The target is an ABM domain-containing protein from Pleosporales.

Target sequence: MADSAEHVTLWCILVPCLGKEDNLREALLDLAKTVKEVESECLEYQVIESNRTPDGMPKTSFYLLERWTNESALEKHSKRDWLAIHHNLLSTEQLLVGEESIQPVKIIGGFGARSIVEAANSSN

Starting antibody Fv, numbered sequentially along each chain: VH: QVQLQQSGAELVKPGASVKLSCKASGYTFTKYYMHWVKQRPGQGLEWIGEIWPLLGSANYNQIFEGKATLTVDKSSTTAYLQLSSLTSEDSAVYYCARDENGGSFMVYWGQGTSVTVSS VL: DIVMTQSPSSLTVTAGEKVTMTCKSSQSLVLDPGDPNRLTWYQQIPGQPPKLLIYWVSNRASGVPDRFTGSGSGTDFTLTISSVQAEDLAVYYCQNSYFDDTTFGVGTKLELK

The two are predicted to dock like this:
């Protein structure tokens, strides 16, 4: 039976300016570390990198999968000093092509991670 | 080019309601808080509240609770300020302004909408 | 609620003079040591919307002349105009915003002789 509490899930897309890929990667990972350490209402915060288009052309893009306990948790996050500092860095260092895309989404099924113990027991 | 285009001047009677609009363009509407600020003639700036279009959630200056209602229409990228039970104290210019970088400062302001409440 | 007190209420000066105006908050704007203050300064020319000058105490907004300098910490903040120009005739507002508490000062009116 699925948990009836409705989490807030975001899918975010960030495209670095040419030559800013490492700078943006570092900024995103630094923020993710801070969120993990101090925002207990963040249930999941994944930083995802792609270095090619589906057609195989070189292009770096970053994606965030964020899951928050509720709307209040996300609203509190939106007002944190470290998030404001992060956004200011993205702007003043001109790290992005255009703006971050933010889309509310829902996880409608599937599973997260299969444990190594489960995988080992099911083989053979 | 970020633009905030506000609706035209309003002349309204005491006790009525009015709904002001702020049409946003040139940016991702849902990403940024929209603030509303009141300025009576010859007076300073007074914060009314803010709304986050992503969630549709609003926060208000306590003195405007019950007076002001903030809403958004994501499909038209428009923010609204509704003022109820108008009195002469509500005669003012009303600005919308976009929050910048989550830092609670506003670079982009609408041109303002004048509301005149008269009997 | 945070109260922002600006002084003086008005100034009349000669072009080229240095001007200092202050903004004082009723309580500290910093929750933890090292956090940024969200103290902001705006300029408003009569008949126009406010214009951002300084954000987070001391950061000059894009296109703002070097003569505008913000400083301060704790509860006491200062806007300085090193050499006032004719186009600086305006009202200057400070703003505090932290979490859900956004407040403007009442403004300092700058007039030139």
């Amino acid at each position: 039976m699925a948990d009836s509490a409705e989490h807030v899930t975001l899918w975010c897309i960030l495209v670095p300016c040419l030559g800013k890929e490492d700078n943006l990667r570092e900024a995103l990972l630094d923020l993710a570390k801070t969120v993990k350490e101090v925002e207990s209402e963040c249930l999941e915060y994944q930083v995802i990198e792609s270095n090619r288009t589906p057609d195989g052309m070189p292009k770096t893009s970053f994606y965030l999968l964020e899951r928050w306990t509720n709307e209040s948790a996300l609203e509190k996050h939106s007002k944190r000093d470290w998030l404001a500092i992060h956004h200011n860095l993205l702007s003043t260092e001109q790290l992005l092509v255009g703006e971050e895309s933010i889309q509310p989404v829902k996880i409608i099924g599937g599973f997260g991670a299969r444990s190594i113990v489960e995988a080992a027991n099911s083989s053979n | 080019q970020v633009q905030l285009q506000q609706s035209g001047a309003e002349l309204v009677k005491p006790g009525a309601s009015v709904k002001l609009s702020c049409k946003a363009s040139g940016y991702t509407f849902t990403k940024y808080y929209m603030h509303w600020v009141k300025q009576r003639p010859g007076q300073g700036l007074e914060w009314i509240g803010e709304i986050w279009p992503l969630l549709g959630s609003a926060n208000y200056n306590q003195i405007f609770e019950g007076k002001a209602t903030l809403t958004v229409d994501k499909s038209s990228t428009t923010a609204y300020l509704q003022l109820s039970s108008l009195t002469s104290e509500d005669s003012a210019v009303y600005y919308c302004a976009r929050d910048e970088n989550g830092g609670s400062f506003m670079v982009y302001w609408g041109q303002g909408t004048s509301v005149t409440v008269s009997s | 609620d945070i109260v922002m007190t600006q002084s003086p209420s008005s100034l009349t000066v000669t072009a080229g003079e240095k001007v200092t105006m202050t903004c004082k908050s009723s309580q500290s704007l910093v929750l933890d040591p090292g956090d940024p203050n969200r103290l902001t300064w705006y300029q408003q020319i009569p008949g126009q919307p406010p214009k951002l000058l300084i954000y987070w105490v001391s950061n000059r907004a894009s296109g703002v002349p070097d003569r505008f300098t913000g400083s301060g910490s704790g509860t006491d903040f200062t806007l300085t105009i090193s050499s006032v120009q004719a186009e600086d005739l305006a009202v200057y507002y400070c703003q505090n915003s932290y979490f859900d508490d956004t407040t403007f000062g009442v403004g300092t009116k700058l007039e030139l002789k």

All structures and outcomes here come from prediction, and no affinity has been measured.

The first variant is VH Y33I/L54N with VL W56Y. In the parent sequence, VH Tyr33 hydrogen-bonds to target Ser78 and lies against Lys79, VH Leu54 meets target Ile102 and Pro104, and VL Trp56 covers target Ala84 and Ile85. The variant underperforms badly in silico and cannot be placed reliably on the target. Losing a hydroxyl and weakening nonpolar contacts could both contribute.

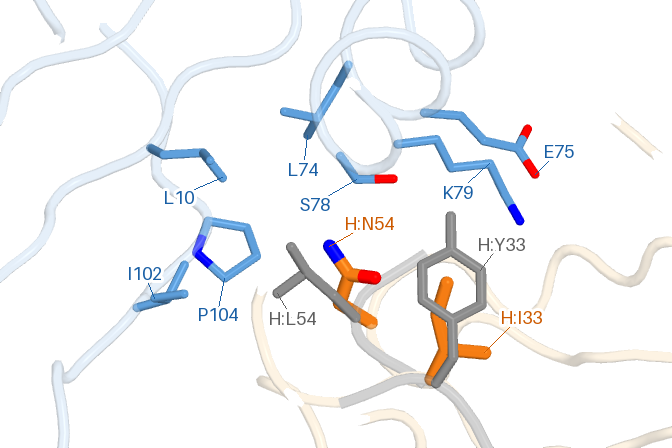
VH L54N and Y33I laid onto the parent pose near target Ser78, Lys79, Ile102 and Pro104, with old side chains gray, new ones orange and target residues blue. The close-ups each come from a single predicted structure, whose polar contacts are dashed; the description keeps to bonds found in a majority of the models.

In VH Y27W/T28I/L55V, CDR-H1 residues Tyr27 and Thr28 only graze target Glu99, while CDR-H2 Leu55 rests on target Glu71 and Leu74. The combination is computed to be strongly unfavorable, with no dependable pose. Valine may be too short to reach that helix, although the CDR-H1 swaps could equally be responsible.

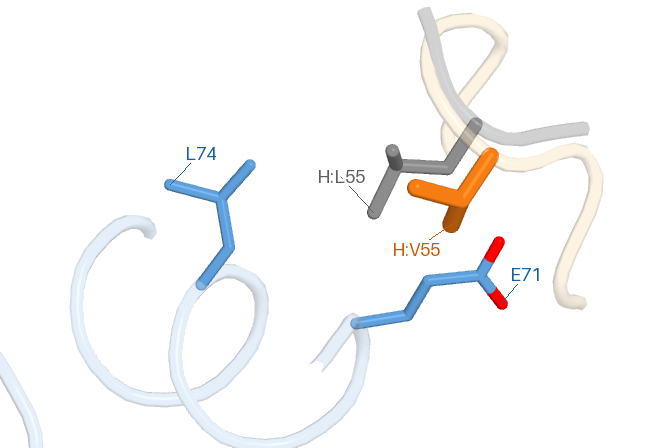
VH L55V beside target Glu71 and Leu74.

VH S57K replaces a CDR-H2 serine that scarcely reaches target Glu75. It outperforms the parent by a wide margin in silico and becomes the parent sequence. Lys57 lies along target Glu71 and Glu75 and forms a salt bridge with the latter, suggesting that a long, positive side chain suits this acidic patch. Elsewhere, VH Thr28 gains hydrogen bonding to target Glu99, and VH Asn101 settles against target Ala84.

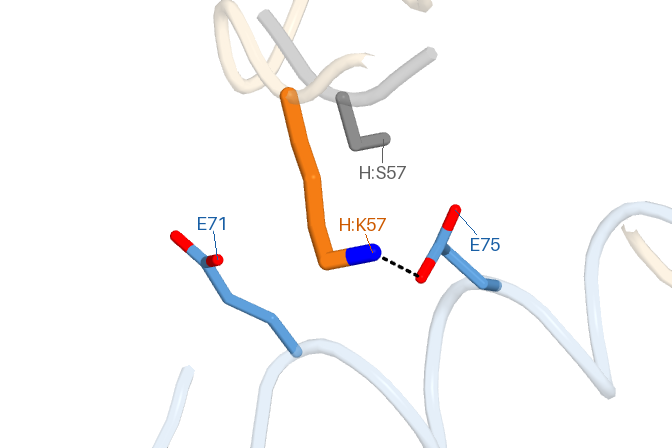
VH S57K with target Glu71 and Glu75.

VH Y32R/E50D/W52H alters Tyr32, which hydrogen-bonds to target Glu99; Glu50, which pairs with target Lys79; and Trp52, which spans target Leu74, Glu75 and Ser78. The computed result is highly unfavorable, and the binding mode becomes uncertain. Aspartate keeps the charge but shortens the reach, and histidine offers less surface than tryptophan. Either might outweigh any attraction between the new arginine and Glu99.

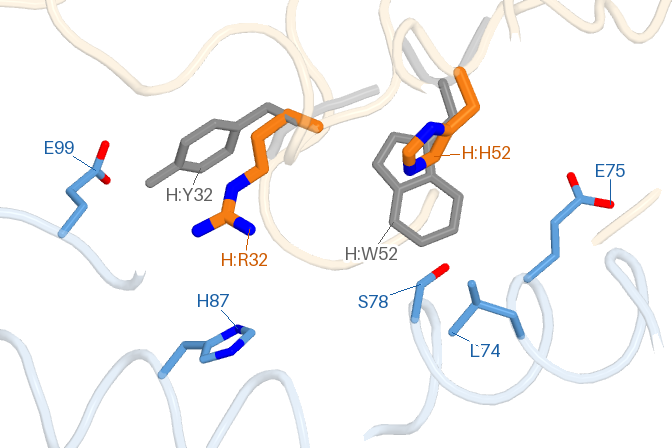
VH W52H and Y32R laid onto the parent pose near target Leu74, Glu75, Ser78 and Glu99.

VH Y27H/Y32N/K57N changes the peripheral Tyr27, along with Tyr32 and Lys57, the partners of target Glu99 and Glu75 respectively. This variant falls far short of the parent in silico. His27 remains peripheral, Asn32 makes no steady contact, and Asn57 offers Glu75 only a neutral hydrogen bond. VH Lys31 also loses a salt bridge to Glu99, so weaker pairing with both glutamates is a plausible cause.

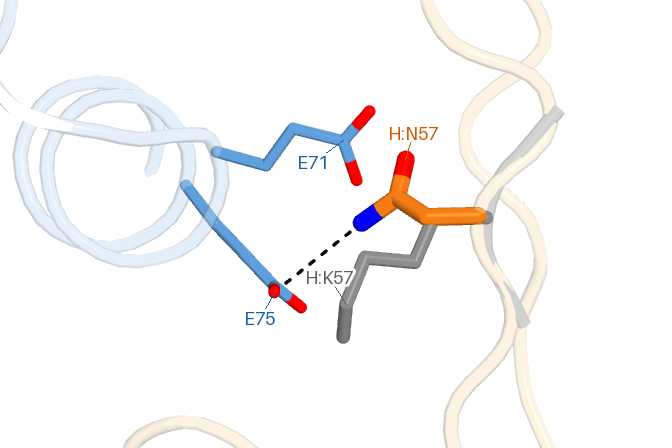
VH K57N with target Glu71 and Glu75.

Next, VH Y33V/K57R is combined with VL P36K. Tyr33 engages target Ser78 and Lys79, Lys57 engages Glu71 and Glu75, and CDR-L1 Pro36 now just brushes target Asp81. The swaps are computed to be very unfavorable together. Arg57 retains the salt bridge but leaves Glu71, and Lys36 reaches Asp81 and Ile85, while Val33 loses steady contact. The missing tyrosine is a likely cost, though its effect is not isolated.

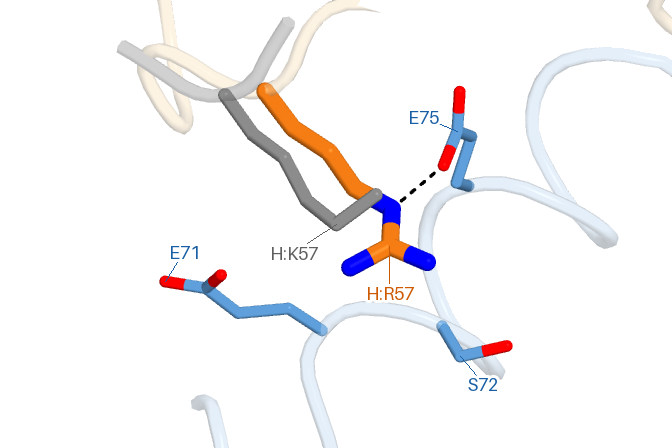
VH K57R with target Glu71, Ser72 and Glu75.

Another variant joins VH Y32H to VL F99H/D100E. VH Tyr32 bonds to target Glu99. In CDR-L3, Phe99 lies against target Glu75 and Lys76 and hydrogen-bonds through its backbone to Lys79, which VL Asp100 skims. The variant underperforms markedly in silico. His32 preserves its hydrogen bond, but His99 hardly meets the target, and VL Glu100 sits near the like-charged Glu75. The light-chain swaps therefore seem the likelier problem.

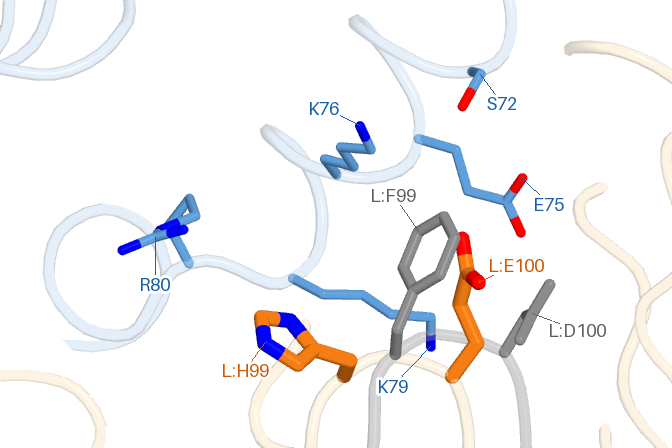
VL F99H and D100E near target Glu75, Lys76 and Lys79.

VL F99G alone removes the ring that lies against target Glu75 and Lys76. The computed effect is strongly unfavorable. Gly99 retains only a glancing contact with target Lys79, and heavy-chain contacts with target Glu71, Ala84 and Glu99 disappear. In this parent, the ring may help steady the whole Fv against the target.

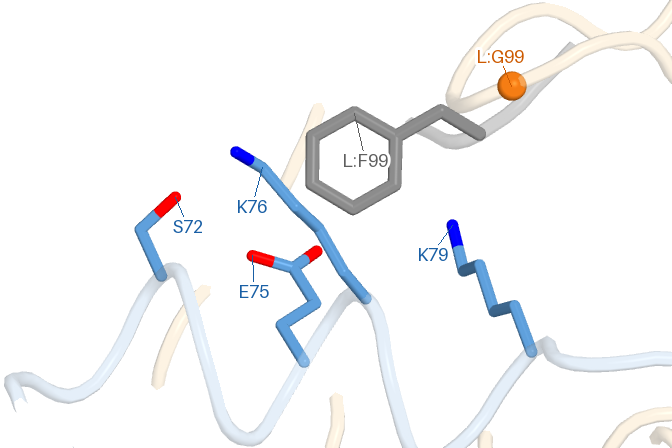
VL F99G near target Glu75, Lys76 and Lys79.

VH G102S adds a side chain to a CDR-H3 glycine that lightly touches target Ser78 and Lys79. It underperforms severely in silico. Ser102 bonds to the backbone of Ser78 and meets target Ala84, but VH Trp52, Lys57 and Asn101 each give up contact with the target. In these surroundings, accommodating the serine may shift the fit at a cost greater than the local gain.

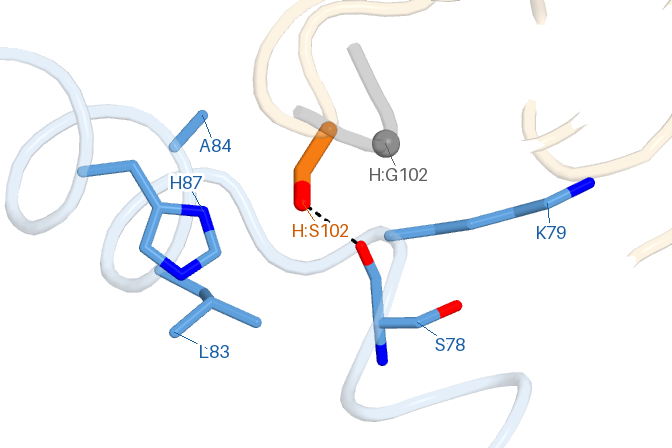
VH G102S among target Ser78, Lys79, Leu83, Ala84 and His87.

VH N101R lengthens the neighboring residue, which rests on target Ala84 and His87. This swap is computed to be unfavorable, though less so than G102S. Arg101 keeps the His87 contact, loses Ala84 and forms no salt bridge, so its charge apparently earns nothing here.

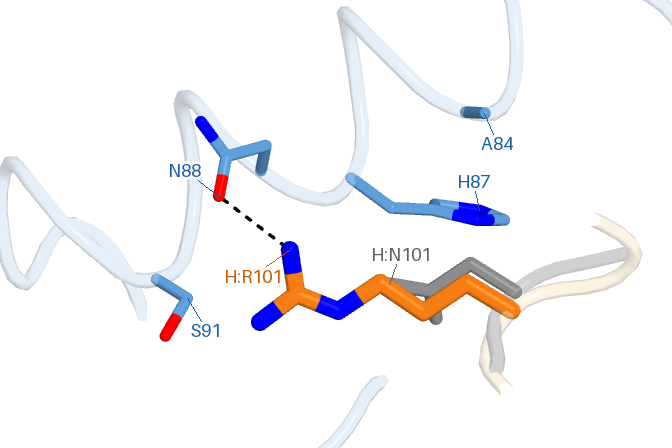
VH N101R near target Ala84, His87 and Asn88.

VH F105Y adds a hydroxyl to a CDR-H3 residue with no steady target contact. The swap is about neutral in silico and is not retained. Tyr105 also stays clear of the target, which probably explains the indifference, although VH Lys57 slips away from target Glu71.

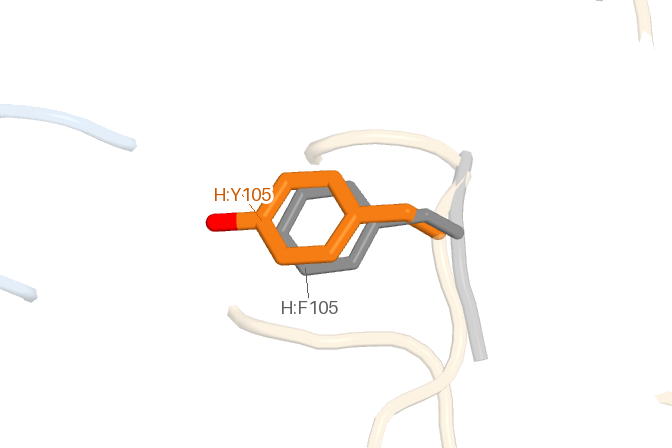
VH F105Y, with no target residue close enough to draw.

VL F99N puts a small amide in place of the ring beside target Glu75 and Lys76. It proves highly unfavorable in the calculation. Asn99 makes no lasting contact, and contacts with target Glu71, Arg80 and Glu99 are lost elsewhere. A new salt bridge from VL Asp100 to target Lys79 is evidently not enough to compensate.

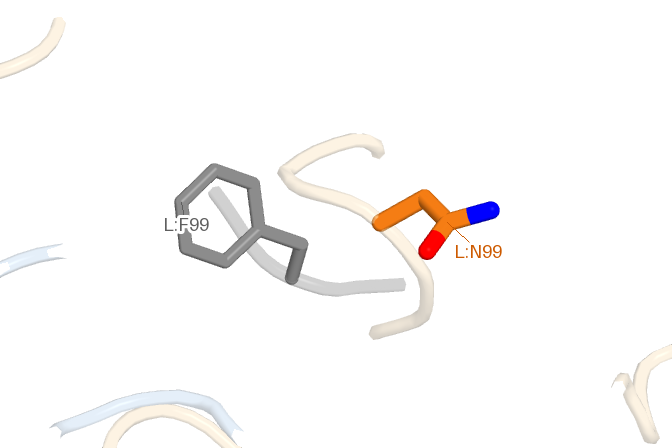
VL F99N with the parent laid onto the new pose and no target residue close enough to draw.

VL L31Q/P36I/F99G changes Leu31, which leans on target Arg80; Pro36, at the fringe of target Asp81; and Phe99, beside Glu75 and Lys76. The variant outperforms the parent in silico and replaces it. Gln31 hydrogen-bonds to Asp81 and the backbone of target Lys79, Ile36 lies against Asp81 and Ile85, and the unchanged VL Asp32 gains a bond to the Asp81 backbone. Since F99G alone was costly, the closer CDR-L1 fit probably offsets the missing ring, although neither CDR-L1 swap is tested separately.

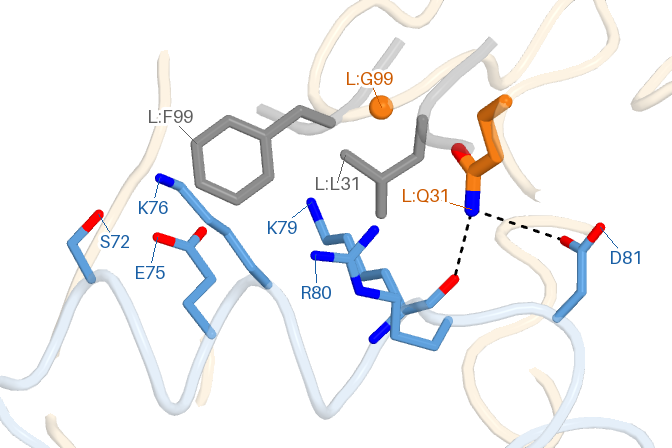
VL L31Q and F99G near target Glu75, Lys76, Lys79, Arg80 and Asp81.

VH L54R is then paired with VL D32G/I36F. Leu54 sits on target Ile102 and Pro104, Asp32 forms a salt bridge with target Arg80 and contacts Asp81 and Trp82, and Ile36 meets Asp81 and Ile85. The variant underperforms heavily in silico, and its placement is unreliable. A charge on a nonpolar patch, a deleted salt bridge and a bulkier ring are all possible causes.

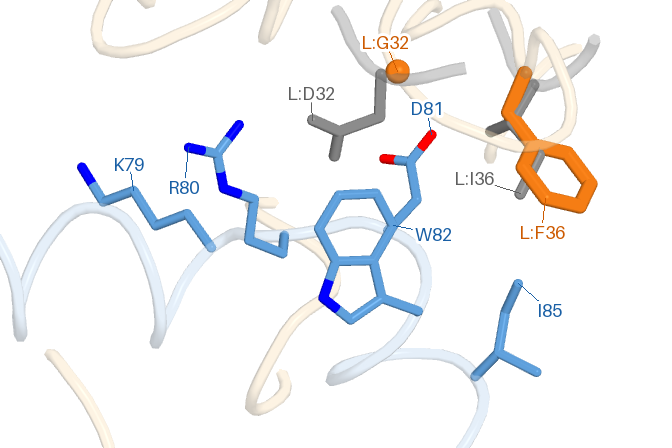
VL D32G and I36F laid onto the parent pose near target Arg80, Asp81, Trp82 and Ile85.

In VH K31N/N101R/G102S, Lys31 now only skirts target Glu99, Glu100 and Ile102, Asn101 touches target His87, and Gly102 lies loosely by Ser78, Lys79 and Ala84. The set is computed to be favorable and is carried forward. Asn31 bonds to the backbone of target Glu100, while Arg101 forms a salt bridge with that glutamate and a hydrogen bond with His87. Ser102 bonds to His87 and the Ser78 backbone and nestles against target Leu83 and Ala84. Both CDR-H3 swaps underperformed singly in an earlier parent, so their value appears to depend on each other, on Asn31 or on the altered light chain.

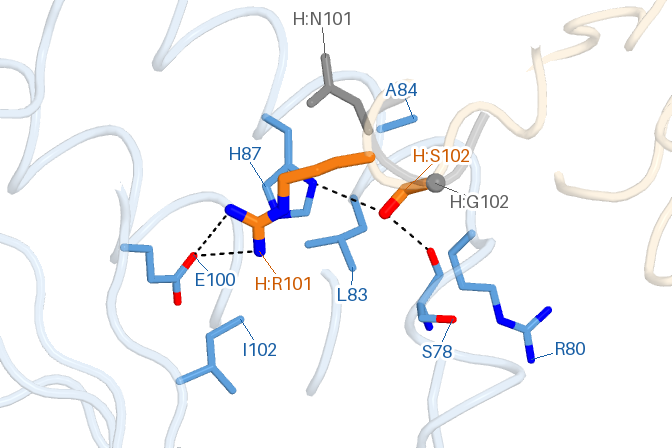
VH G102S and N101R among target Ser78, Leu83, Ala84, His87 and Glu100.

The best design carries VH K31N/S57K/N101R/G102S and VL L31Q/P36I/F99G. It far outperforms the starting Fv in silico, and its interface is predicted with confidence.

Final sequence: VH: QVQLQQSGAELVKPGASVKLSCKASGYTFTNYYMHWVKQRPGQGLEWIGEIWPLLGKANYNQIFEGKATLTVDKSSTTAYLQLSSLTSEDSAVYYCARDERSGSFMVYWGQGTSVTVSS VL: DIVMTQSPSSLTVTAGEKVTMTCKSSQSLVQDPGDINRLTWYQQIPGQPPKLLIYWVSNRASGVPDRFTGSGSGTDFTLTISSVQAEDLAVYYCQNSYGDDTTFGVGTKLELK

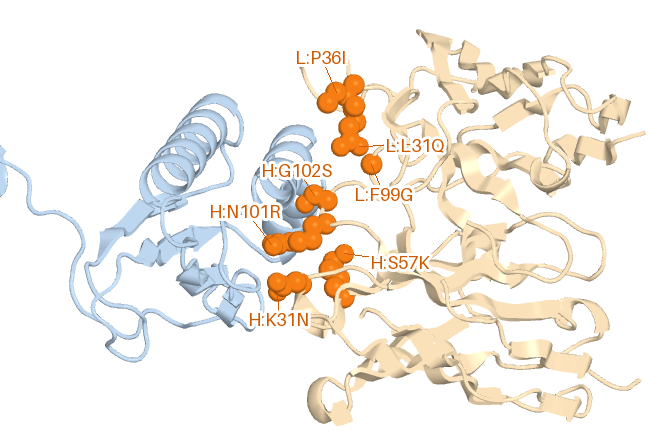
The whole final complex, with the target pale blue, the binder pale orange and side chains that differ from the start as orange spheres.

The predictions favor a binder that pairs with the target's charged residues while covering the nonpolar surface between them. The clearest preference is a long, positive side chain at VH 57, with lysine facing target Glu75. Around target Lys79, Arg80 and Asp81, the favored design supplies charged partners in VH Glu50 and VL Asp32, Arg38 and Asp100, plus an amide at VL 31. Near target Glu99, Glu100 and His87, it uses hydrogen-bonding groups at VH 28, 31, 32 and 102 and an arginine at VH 101.

The predictions also favor keeping VH Tyr33 and Trp52 by target Ser78, VH Leu54 and Leu55 against Ile102 and Leu74 respectively, and VL Ile36 and Trp56 by Ile85 and Ala84. Shrinking these residues or making them polar looks risky, although they were changed only in groups. Swaps to avoid in isolation are removal of VL Phe99 without the accompanying CDR-L1 changes, and VH N101R or G102S without the combination in which they were computed to be favorable.